# Substitutions in a Minibinder Against a YbhB/YbcL Family Protein

The starting design was a 64-residue helical minibinder directed at a YbhB/YbcL family Raf kinase inhibitor-like protein. All structures and binding outcomes described here were computed, and none has been measured.

Target sequence: MGDLSIRTSSFTHGEEIPEKFTKEGADVSPELTIGGAPDDAASLAVIVDDPDAPNATFTHWTIWNLPPDTVEIPADVPTTEAVTTLGDASQGQNDFGDVGYGGPRPPKGHGPHEYRFRLLAVDTTLDLPPGGPRRELDNALAGHVLAEDRFTGIFEWS

Starting binder sequence: RIPPEESEERHEEVEKLFEELMKNYSRETTREIIAELAKKAKAEGERALAEGANYVYNYYLDDR

The binder lay against a surface made largely of loops. Its helix 3 faced the target's Phe58 and Phe96 and the loop residues around them, while helix 1 ran past the target's Arg105, Lys108 and Trp157. Binder Arg27, in helix 2, hydrogen-bonded to target Asn55. Each trial made one substitution in the baseline, the best design up to that point, and was compared with it.

## Trial 1: p.Glu15Asp

The substitution p.Glu15Asp, in helix 1, was predicted to weaken affinity for the target. Binder Glu15 had no persistent target contact, and the variant could not be placed reliably, so the contacts offered no explanation. Aspartate's shorter reach and lower helix propensity were possible causes.

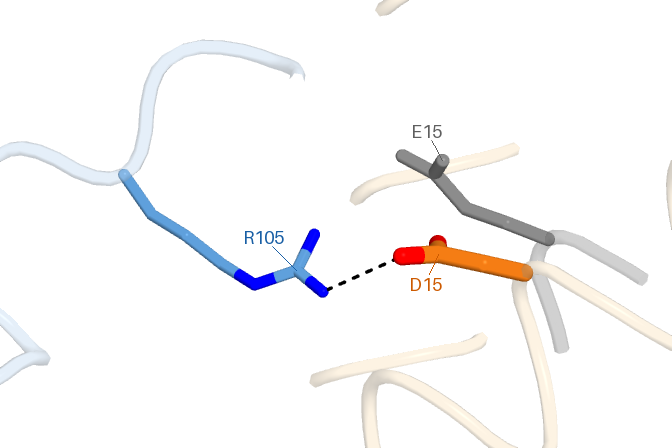
The p.Glu15Asp substitution near target Arg105, with the old side chain in gray, the new one in orange and target residues in blue. Here and below, any dashes link polar atoms that lie close in one sampled model; a bond that most other predictions lack is treated as absent in the text.

## Trial 2: p.Tyr59Asp

In helix 3, p.Tyr59Asp pushed predicted binding sharply downward. The tyrosine had rested among the target's Ala53, Pro54, Phe58, Pro107 and His113, hydrogen-bonding to Asp50 and His113. No dependable pose emerged for the variant. A short, charged side chain presumably suited this largely nonpolar pocket poorly.

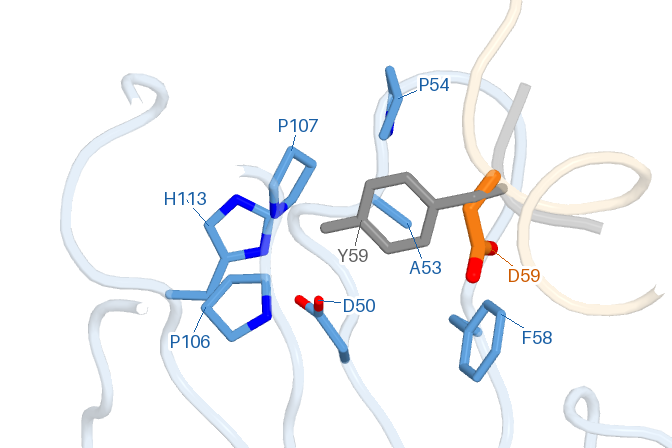
The p.Tyr59Asp variant laid onto the earlier design's pose, with target Asp50, Pro54, Phe58, Pro107 and His113.

## Trial 3: p.Glu51Phe

The predicted affinity of the p.Glu51Phe variant decreased greatly. Binder Glu51, in helix 3, had formed salt bridges with the target's Lys23 and Arg105 and touched Phe96, although it also lay near the acidic Asp27 and Asp98. The variant's position was uncertain, but a bulky, uncharged ring was probably a poor match for such charged surroundings.

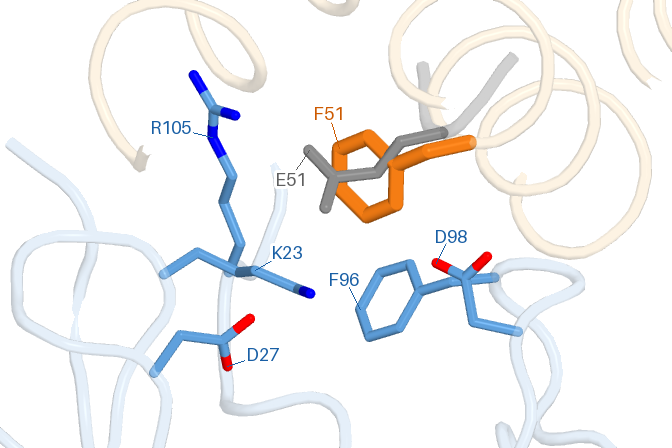
The p.Glu51Phe substitution among target Lys23, Asp27, Phe96, Asp98 and Arg105.

## Trial 4: p.Asn54Leu

The p.Asn54Leu variant's computed affinity appeared far lower than the baseline's. Binder Asn54, in helix 3, had lain against the target's Phe96 and Gly97 and hydrogen-bonded to the Phe96 backbone. Leucine is similar in size but has no polar group for that bond, which may explain why the variant found no convincing placement.

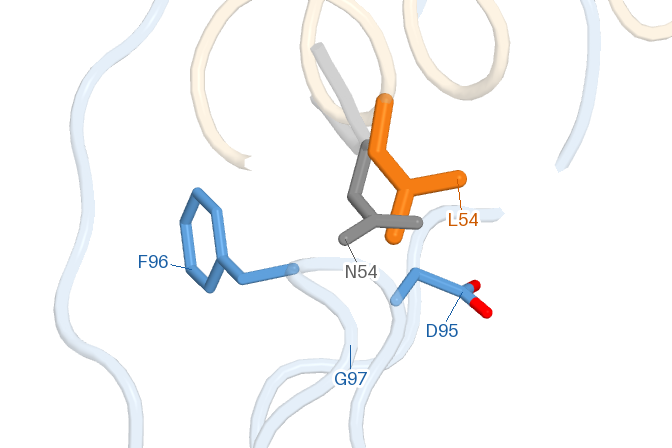
The p.Asn54Leu substitution beside target Asp95, Phe96 and Gly97.

## Trial 5: p.Glu8Met

The helix 1 substitution p.Glu8Met was probably neutral for predicted binding. The glutamate had paired with target Lys108 and touched Trp157. Methionine gave up the salt bridge but spread across the target's Lys23, Glu24, Arg105 and Trp157, while binder Glu51 lost its pairing with Arg105. The added packing may have offset the lost charge interactions, and the baseline was retained.

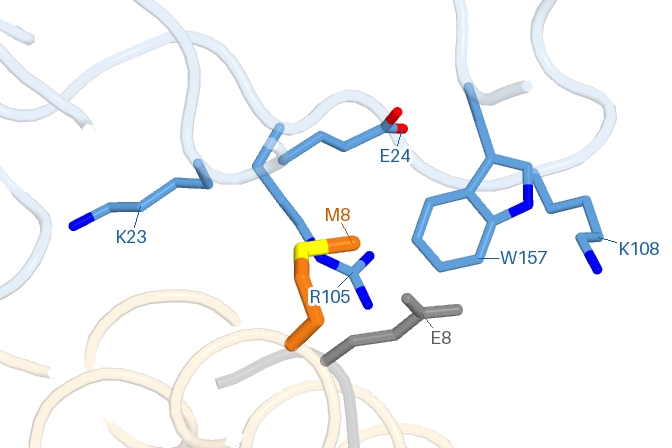
The p.Glu8Met substitution with target Lys23, Glu24, Arg105, Lys108 and Trp157.

## Trial 6: p.Glu51Leu

In the model, p.Glu51Leu severely destabilized the complex, leaving no trustworthy pose. Leucine is smaller than phenylalanine but equally unable to pair with the target's Lys23 or Arg105. Their similar outcomes suggested that losing the carboxylate mattered more than the bulk of its replacement.

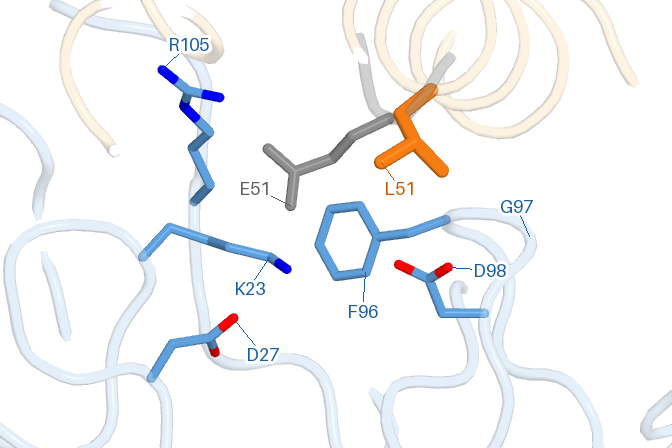
The p.Glu51Leu substitution near target Lys23, Asp27, Phe96, Asp98 and Arg105.

## Trial 7: p.Tyr59Lys

The substitution p.Tyr59Lys was predicted to weaken affinity greatly, and the variant's placement was unresolved. Lysine has a long aliphatic chain that might have covered the target's Pro54, Phe58 and Pro107, as tyrosine had, but it ends in a charge. Together with the aspartate result, this implied that the pocket disfavored charge of either sign.

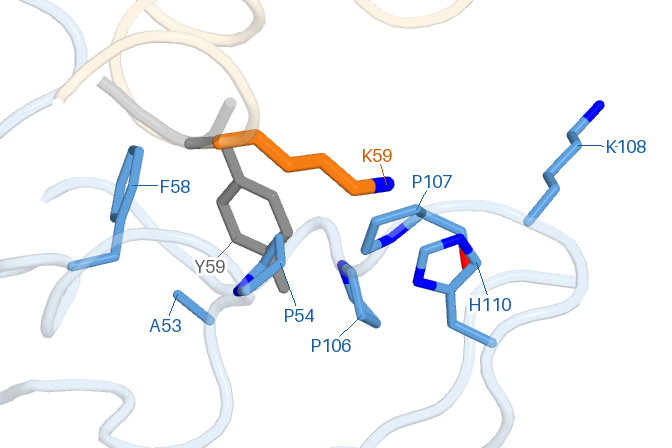
The p.Tyr59Lys variant laid onto the earlier design's pose, with target Pro54, Phe58, Pro107, Lys108 and His110.

## Trial 8: p.Glu12Trp

In helix 1, p.Glu12Trp moved predicted binding essentially nowhere. A salt bridge with target Lys108 gave way to packing of the indole against Pro107, Lys108 and Trp157, and binder Arg1 gained a hydrogen bond to the backbone of target Asp27. As at position 8, exchanging a charge pair for nonpolar contact seemed an even trade, and the substitution was not kept.

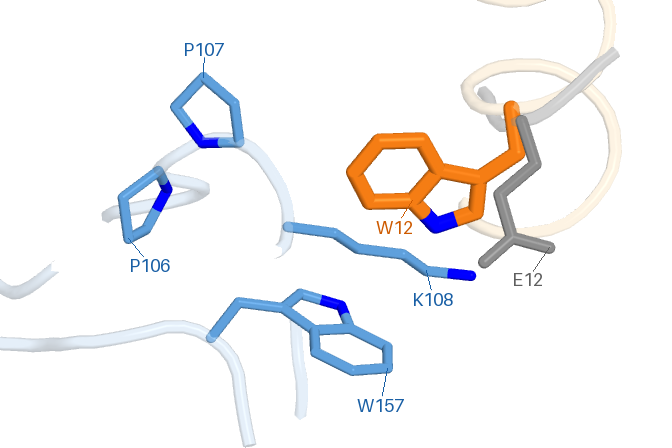
The p.Glu12Trp substitution with target Pro106, Pro107, Lys108 and Trp157.

## Trial 9: p.His11Asp

The computed affinity of the p.His11Asp variant decreased. Binder His11, in helix 1, had leaned against the target's Arg105 and Trp157. Aspartate might in principle have paired with the arginine, but no reliable pose was obtained. The position probably benefited more from the surface of a ring than from a complementary charge.

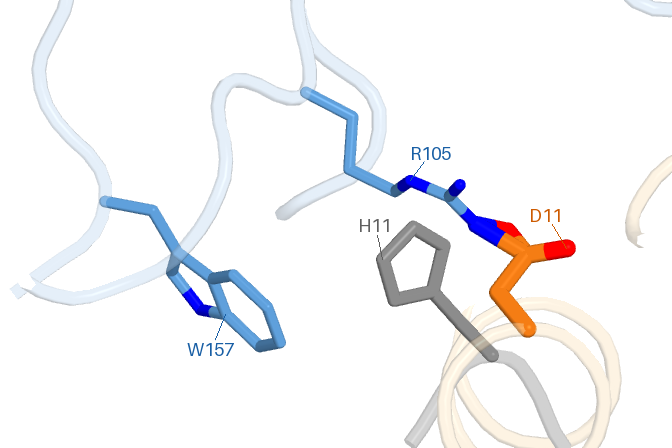
The p.His11Asp substitution beside target Arg105 and Trp157.

## Trial 10: p.Tyr55Gln

Compared with the baseline, the p.Tyr55Gln variant seemed to have far lower predicted affinity. Binder Tyr55, in helix 3, had nestled against the target's Phe58, Phe96 and Arg105 and hydrogen-bonded to the Arg105 backbone. Glutamine can form hydrogen bonds but lacks the aromatic face and the reach of tyrosine, a likely reason that the variant did not settle into a clear pose.

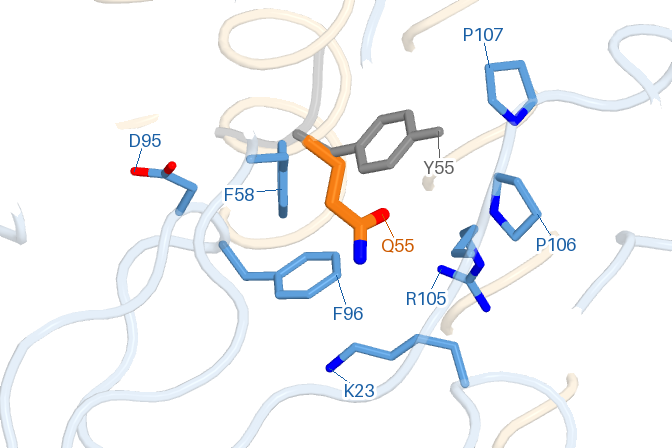
The p.Tyr55Gln variant laid onto the earlier design's pose, with target Phe58, Phe96, Arg105 and Pro107.

## Trial 11: p.Glu51His

The p.Glu51His variant was probably a worse binder, by prediction, though less severely so than the phenylalanine and leucine variants. Its pose, too, was uncertain. Histidine's polarity may have been better tolerated among the charged target residues, but it could not supply the negative charge that had paired with Lys23 and Arg105.

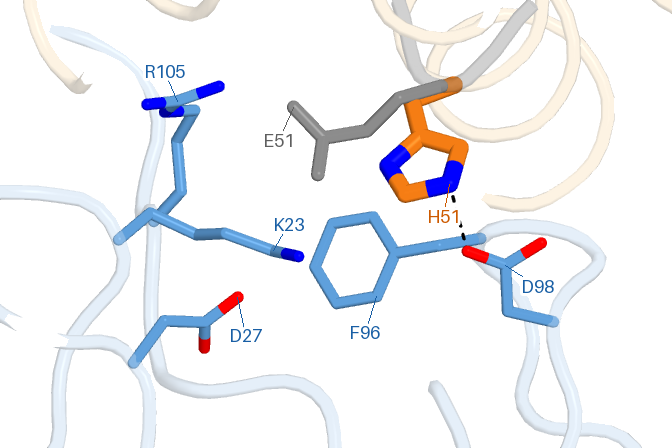
The p.Glu51His substitution among target Lys23, Asp27, Phe96, Asp98 and Arg105.

## Trial 12: p.Arg1Lys

At the binder's N-terminus, p.Arg1Lys left the modelled stability of the complex about unchanged. Arginine had formed a salt bridge with target Asp76, whereas lysine held no lasting contact. The backbone hydrogen bond between binder Tyr59 and target Asn55 also disappeared. The terminal salt bridge apparently contributed little, and the baseline stood.

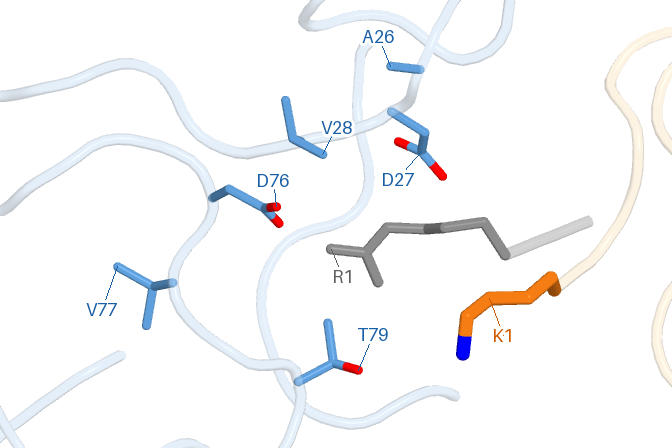
The p.Arg1Lys substitution near target Asp27, Val28 and Asp76.

## Trial 13: p.Asn54Thr

The substitution p.Asn54Thr was predicted to weaken affinity, although less than leucine had, and it yielded no secure placement. Threonine is polar, but it is shorter than asparagine, and its β-branching is unfavorable in helices. Both results at this position were consistent with a need for an amide that could reach the backbone of target Phe96.

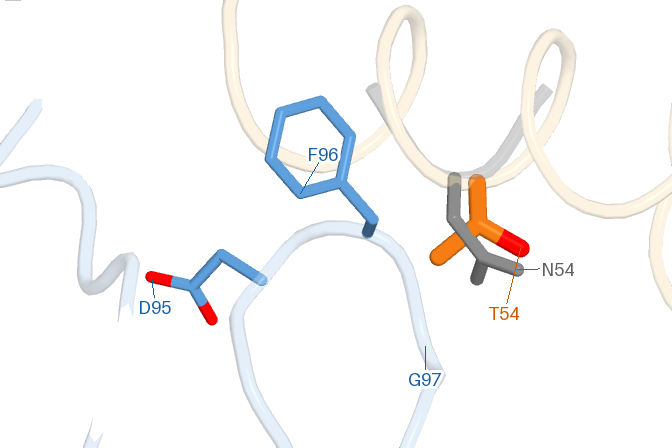
The p.Asn54Thr substitution beside target Asp95, Phe96 and Gly97.

## Trial 14: p.Leu61Glu

Near the end of helix 3, p.Leu61Glu pushed predicted binding downward. The leucine had only grazed target Asn55, and the variant could not be positioned with confidence. So marginal a contact did not account for the loss.

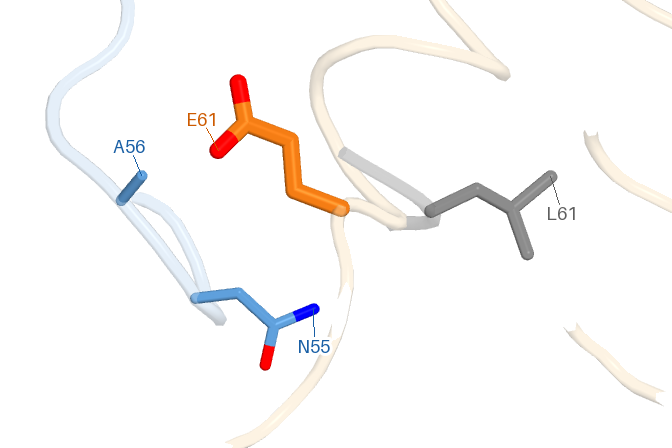
The p.Leu61Glu substitution near target Asn55 and Ala56.

## Trial 15: p.His11Phe

The predicted affinity of the p.His11Phe variant increased greatly, and it became the baseline. Where histidine had touched the target's Arg105 and Trp157, phenylalanine lay against Arg105 and Phe96. A more hydrophobic ring plausibly suited the aromatic neighbor and the flat face of the arginine, in keeping with the aspartate result.

The surrounding contacts also shifted. Target Arg105 lost its hydrogen bond with binder Ser7 and its salt bridge with Glu51, pairing instead with Glu8 and Glu15, while binder Pro4 met target Glu24. Some of the gain may have come from this rearrangement.

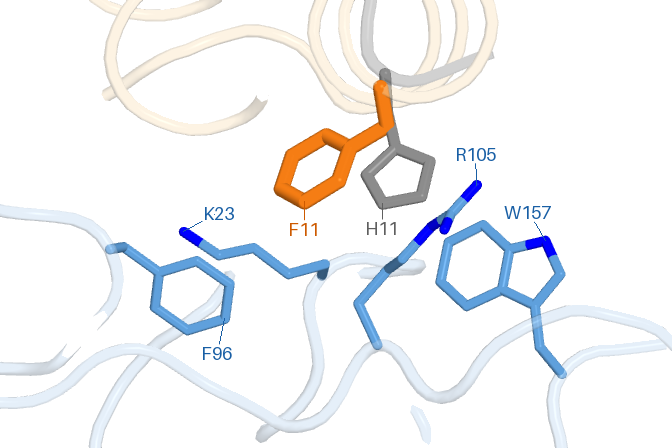
The p.His11Phe substitution with target Lys23, Phe96, Arg105 and Trp157.

## Trial 16: p.Asp62Ser

The p.Asp62Ser variant's computed affinity appeared about the same as that of the new baseline. This residue in the binder's C-terminal loop hydrogen-bonded to target Asn55 through its backbone, and serine preserved that bond, which probably explained the tolerance. Binder Asn54 lost contact with target Gly97 at no evident cost. The substitution was not adopted.

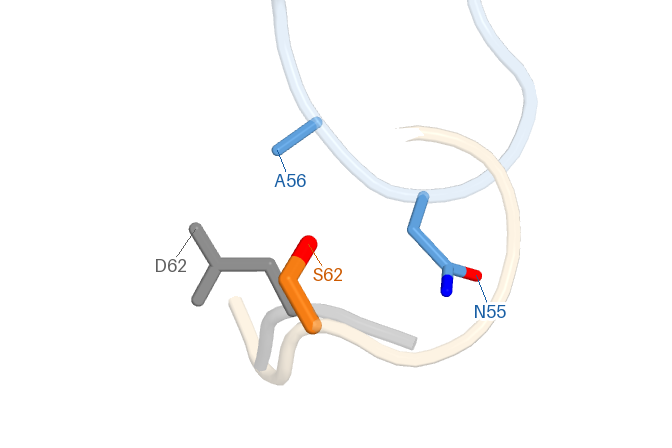
The p.Asp62Ser substitution near target Asn55 and Ala56.

## Trial 17: p.Arg1Ala

The substitution p.Arg1Ala was probably a neutral change in predicted binding. In this baseline, the arginine touched target Val28 as well as pairing with Asp76, and alanine maintained neither contact. This reinforced the inference that the terminal side chain was dispensable, and the baseline was unchanged.

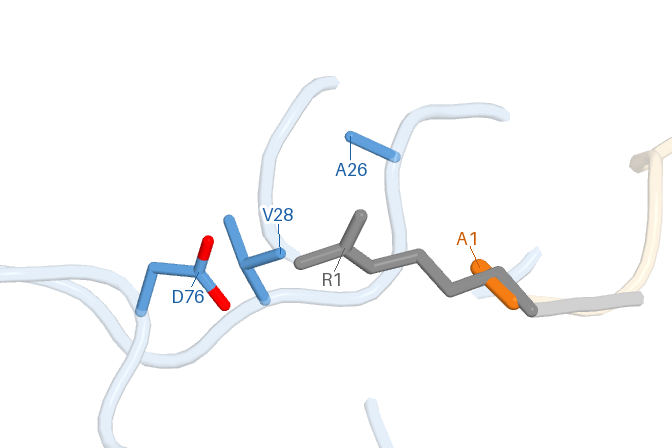
The p.Arg1Ala substitution near target Ala26, Val28 and Asp76.

## Trial 18: p.Tyr59Met

In the model, p.Tyr59Met stabilized the complex, and it was carried forward. Methionine lost the tyrosine's packing and hydrogen bond with target His113 but still contacted Ala53, Pro54, Phe58 and Pro107. Its backbone also made a hydrogen bond with that of target Asn55, which this baseline had lacked. Elsewhere, binder Phe11 reached target Lys23, and binder Tyr60 reached target Pro107.

Read alongside aspartate and lysine, the result suggested that the pocket favored an uncharged, hydrophobic occupant and required neither a ring nor a hydroxyl. Methionine's flexibility may have let the helix seat more closely.

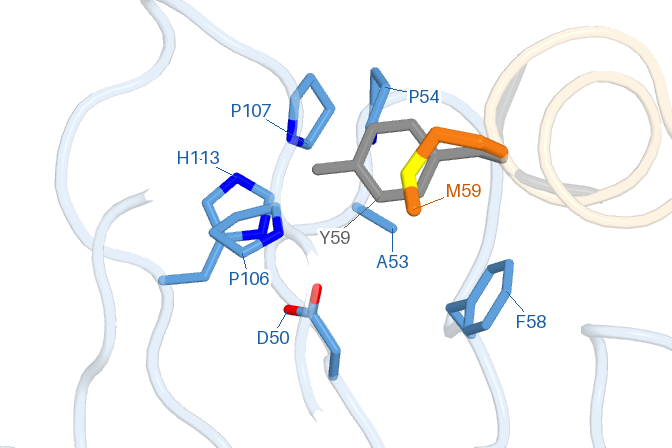
The p.Tyr59Met substitution with target Asp50, Ala53, Pro54, Phe58, Pro107 and His113.

## Trial 19: p.Leu61Ala

The substitution p.Leu61Ala was predicted to weaken affinity and was not kept. Alanine, like leucine, only brushed target Asn55. Binder Arg1 gained contact with target Val28, while binder Glu51 lost its packing against target Asp98 and came near the like charge of Asp27. These distant shifts did not clearly explain the result. Since glutamate had also fared worse, leucine may have supported the binder's own structure.

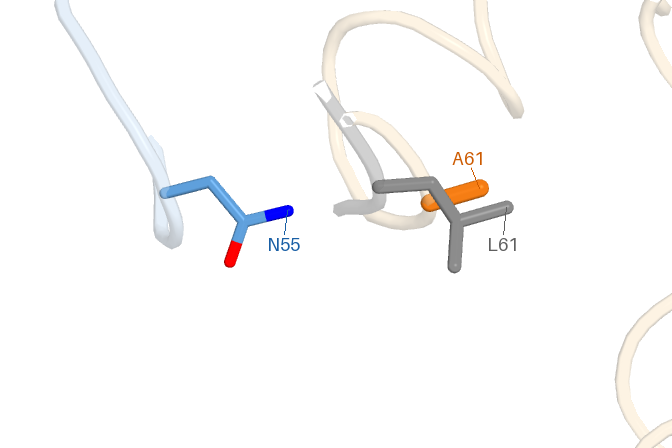
The p.Leu61Ala substitution beside target Asn55.

## The final design and the target's preferences

The best design overall carried p.His11Phe and p.Tyr59Met. It was predicted to bind far better than the starting design, and its interface was modelled with confidence.

Final binder sequence: RIPPEESEERFEEVEKLFEELMKNYSRETTREIIAELAKKAKAEGERALAEGANYVYNMYLDDR

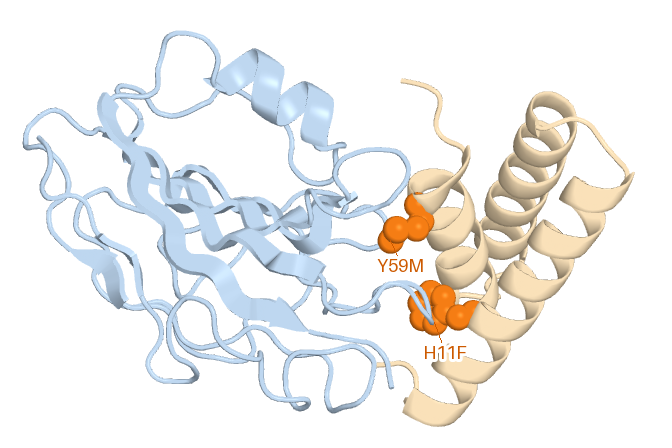
The whole final complex, with the target in pale blue, the binder in pale orange and the side chains that differ from the start as orange spheres.

The predictions favored an interface carried by binder helix 3 and reinforced by helix 1. They preferred a hydrophobic ring at position 11, against the target's Lys23, Phe96 and Arg105, and tyrosine at 55, against Phe58, Phe96 and Arg105. At 59, they favored an uncharged, hydrophobic side chain, best of those tried being methionine, among the target's Ala53, Pro54, Phe58 and Pro107. The favored polar anchors were Glu51, paired with target Lys23, and Asn54, bonded to the backbone of target Phe96. Binder Glu15, which ultimately paired with target Arg105, and Leu61 also appeared worth preserving.

Binder positions 1, 8, 12 and 62 tolerated the substitutions tried, without predicted benefit. The changes to avoid, according to the predictions, were a charge at 59, a short acidic side chain at 11, loss of the ring at 55, loss of the carboxylate at 51 and loss of the amide at 54.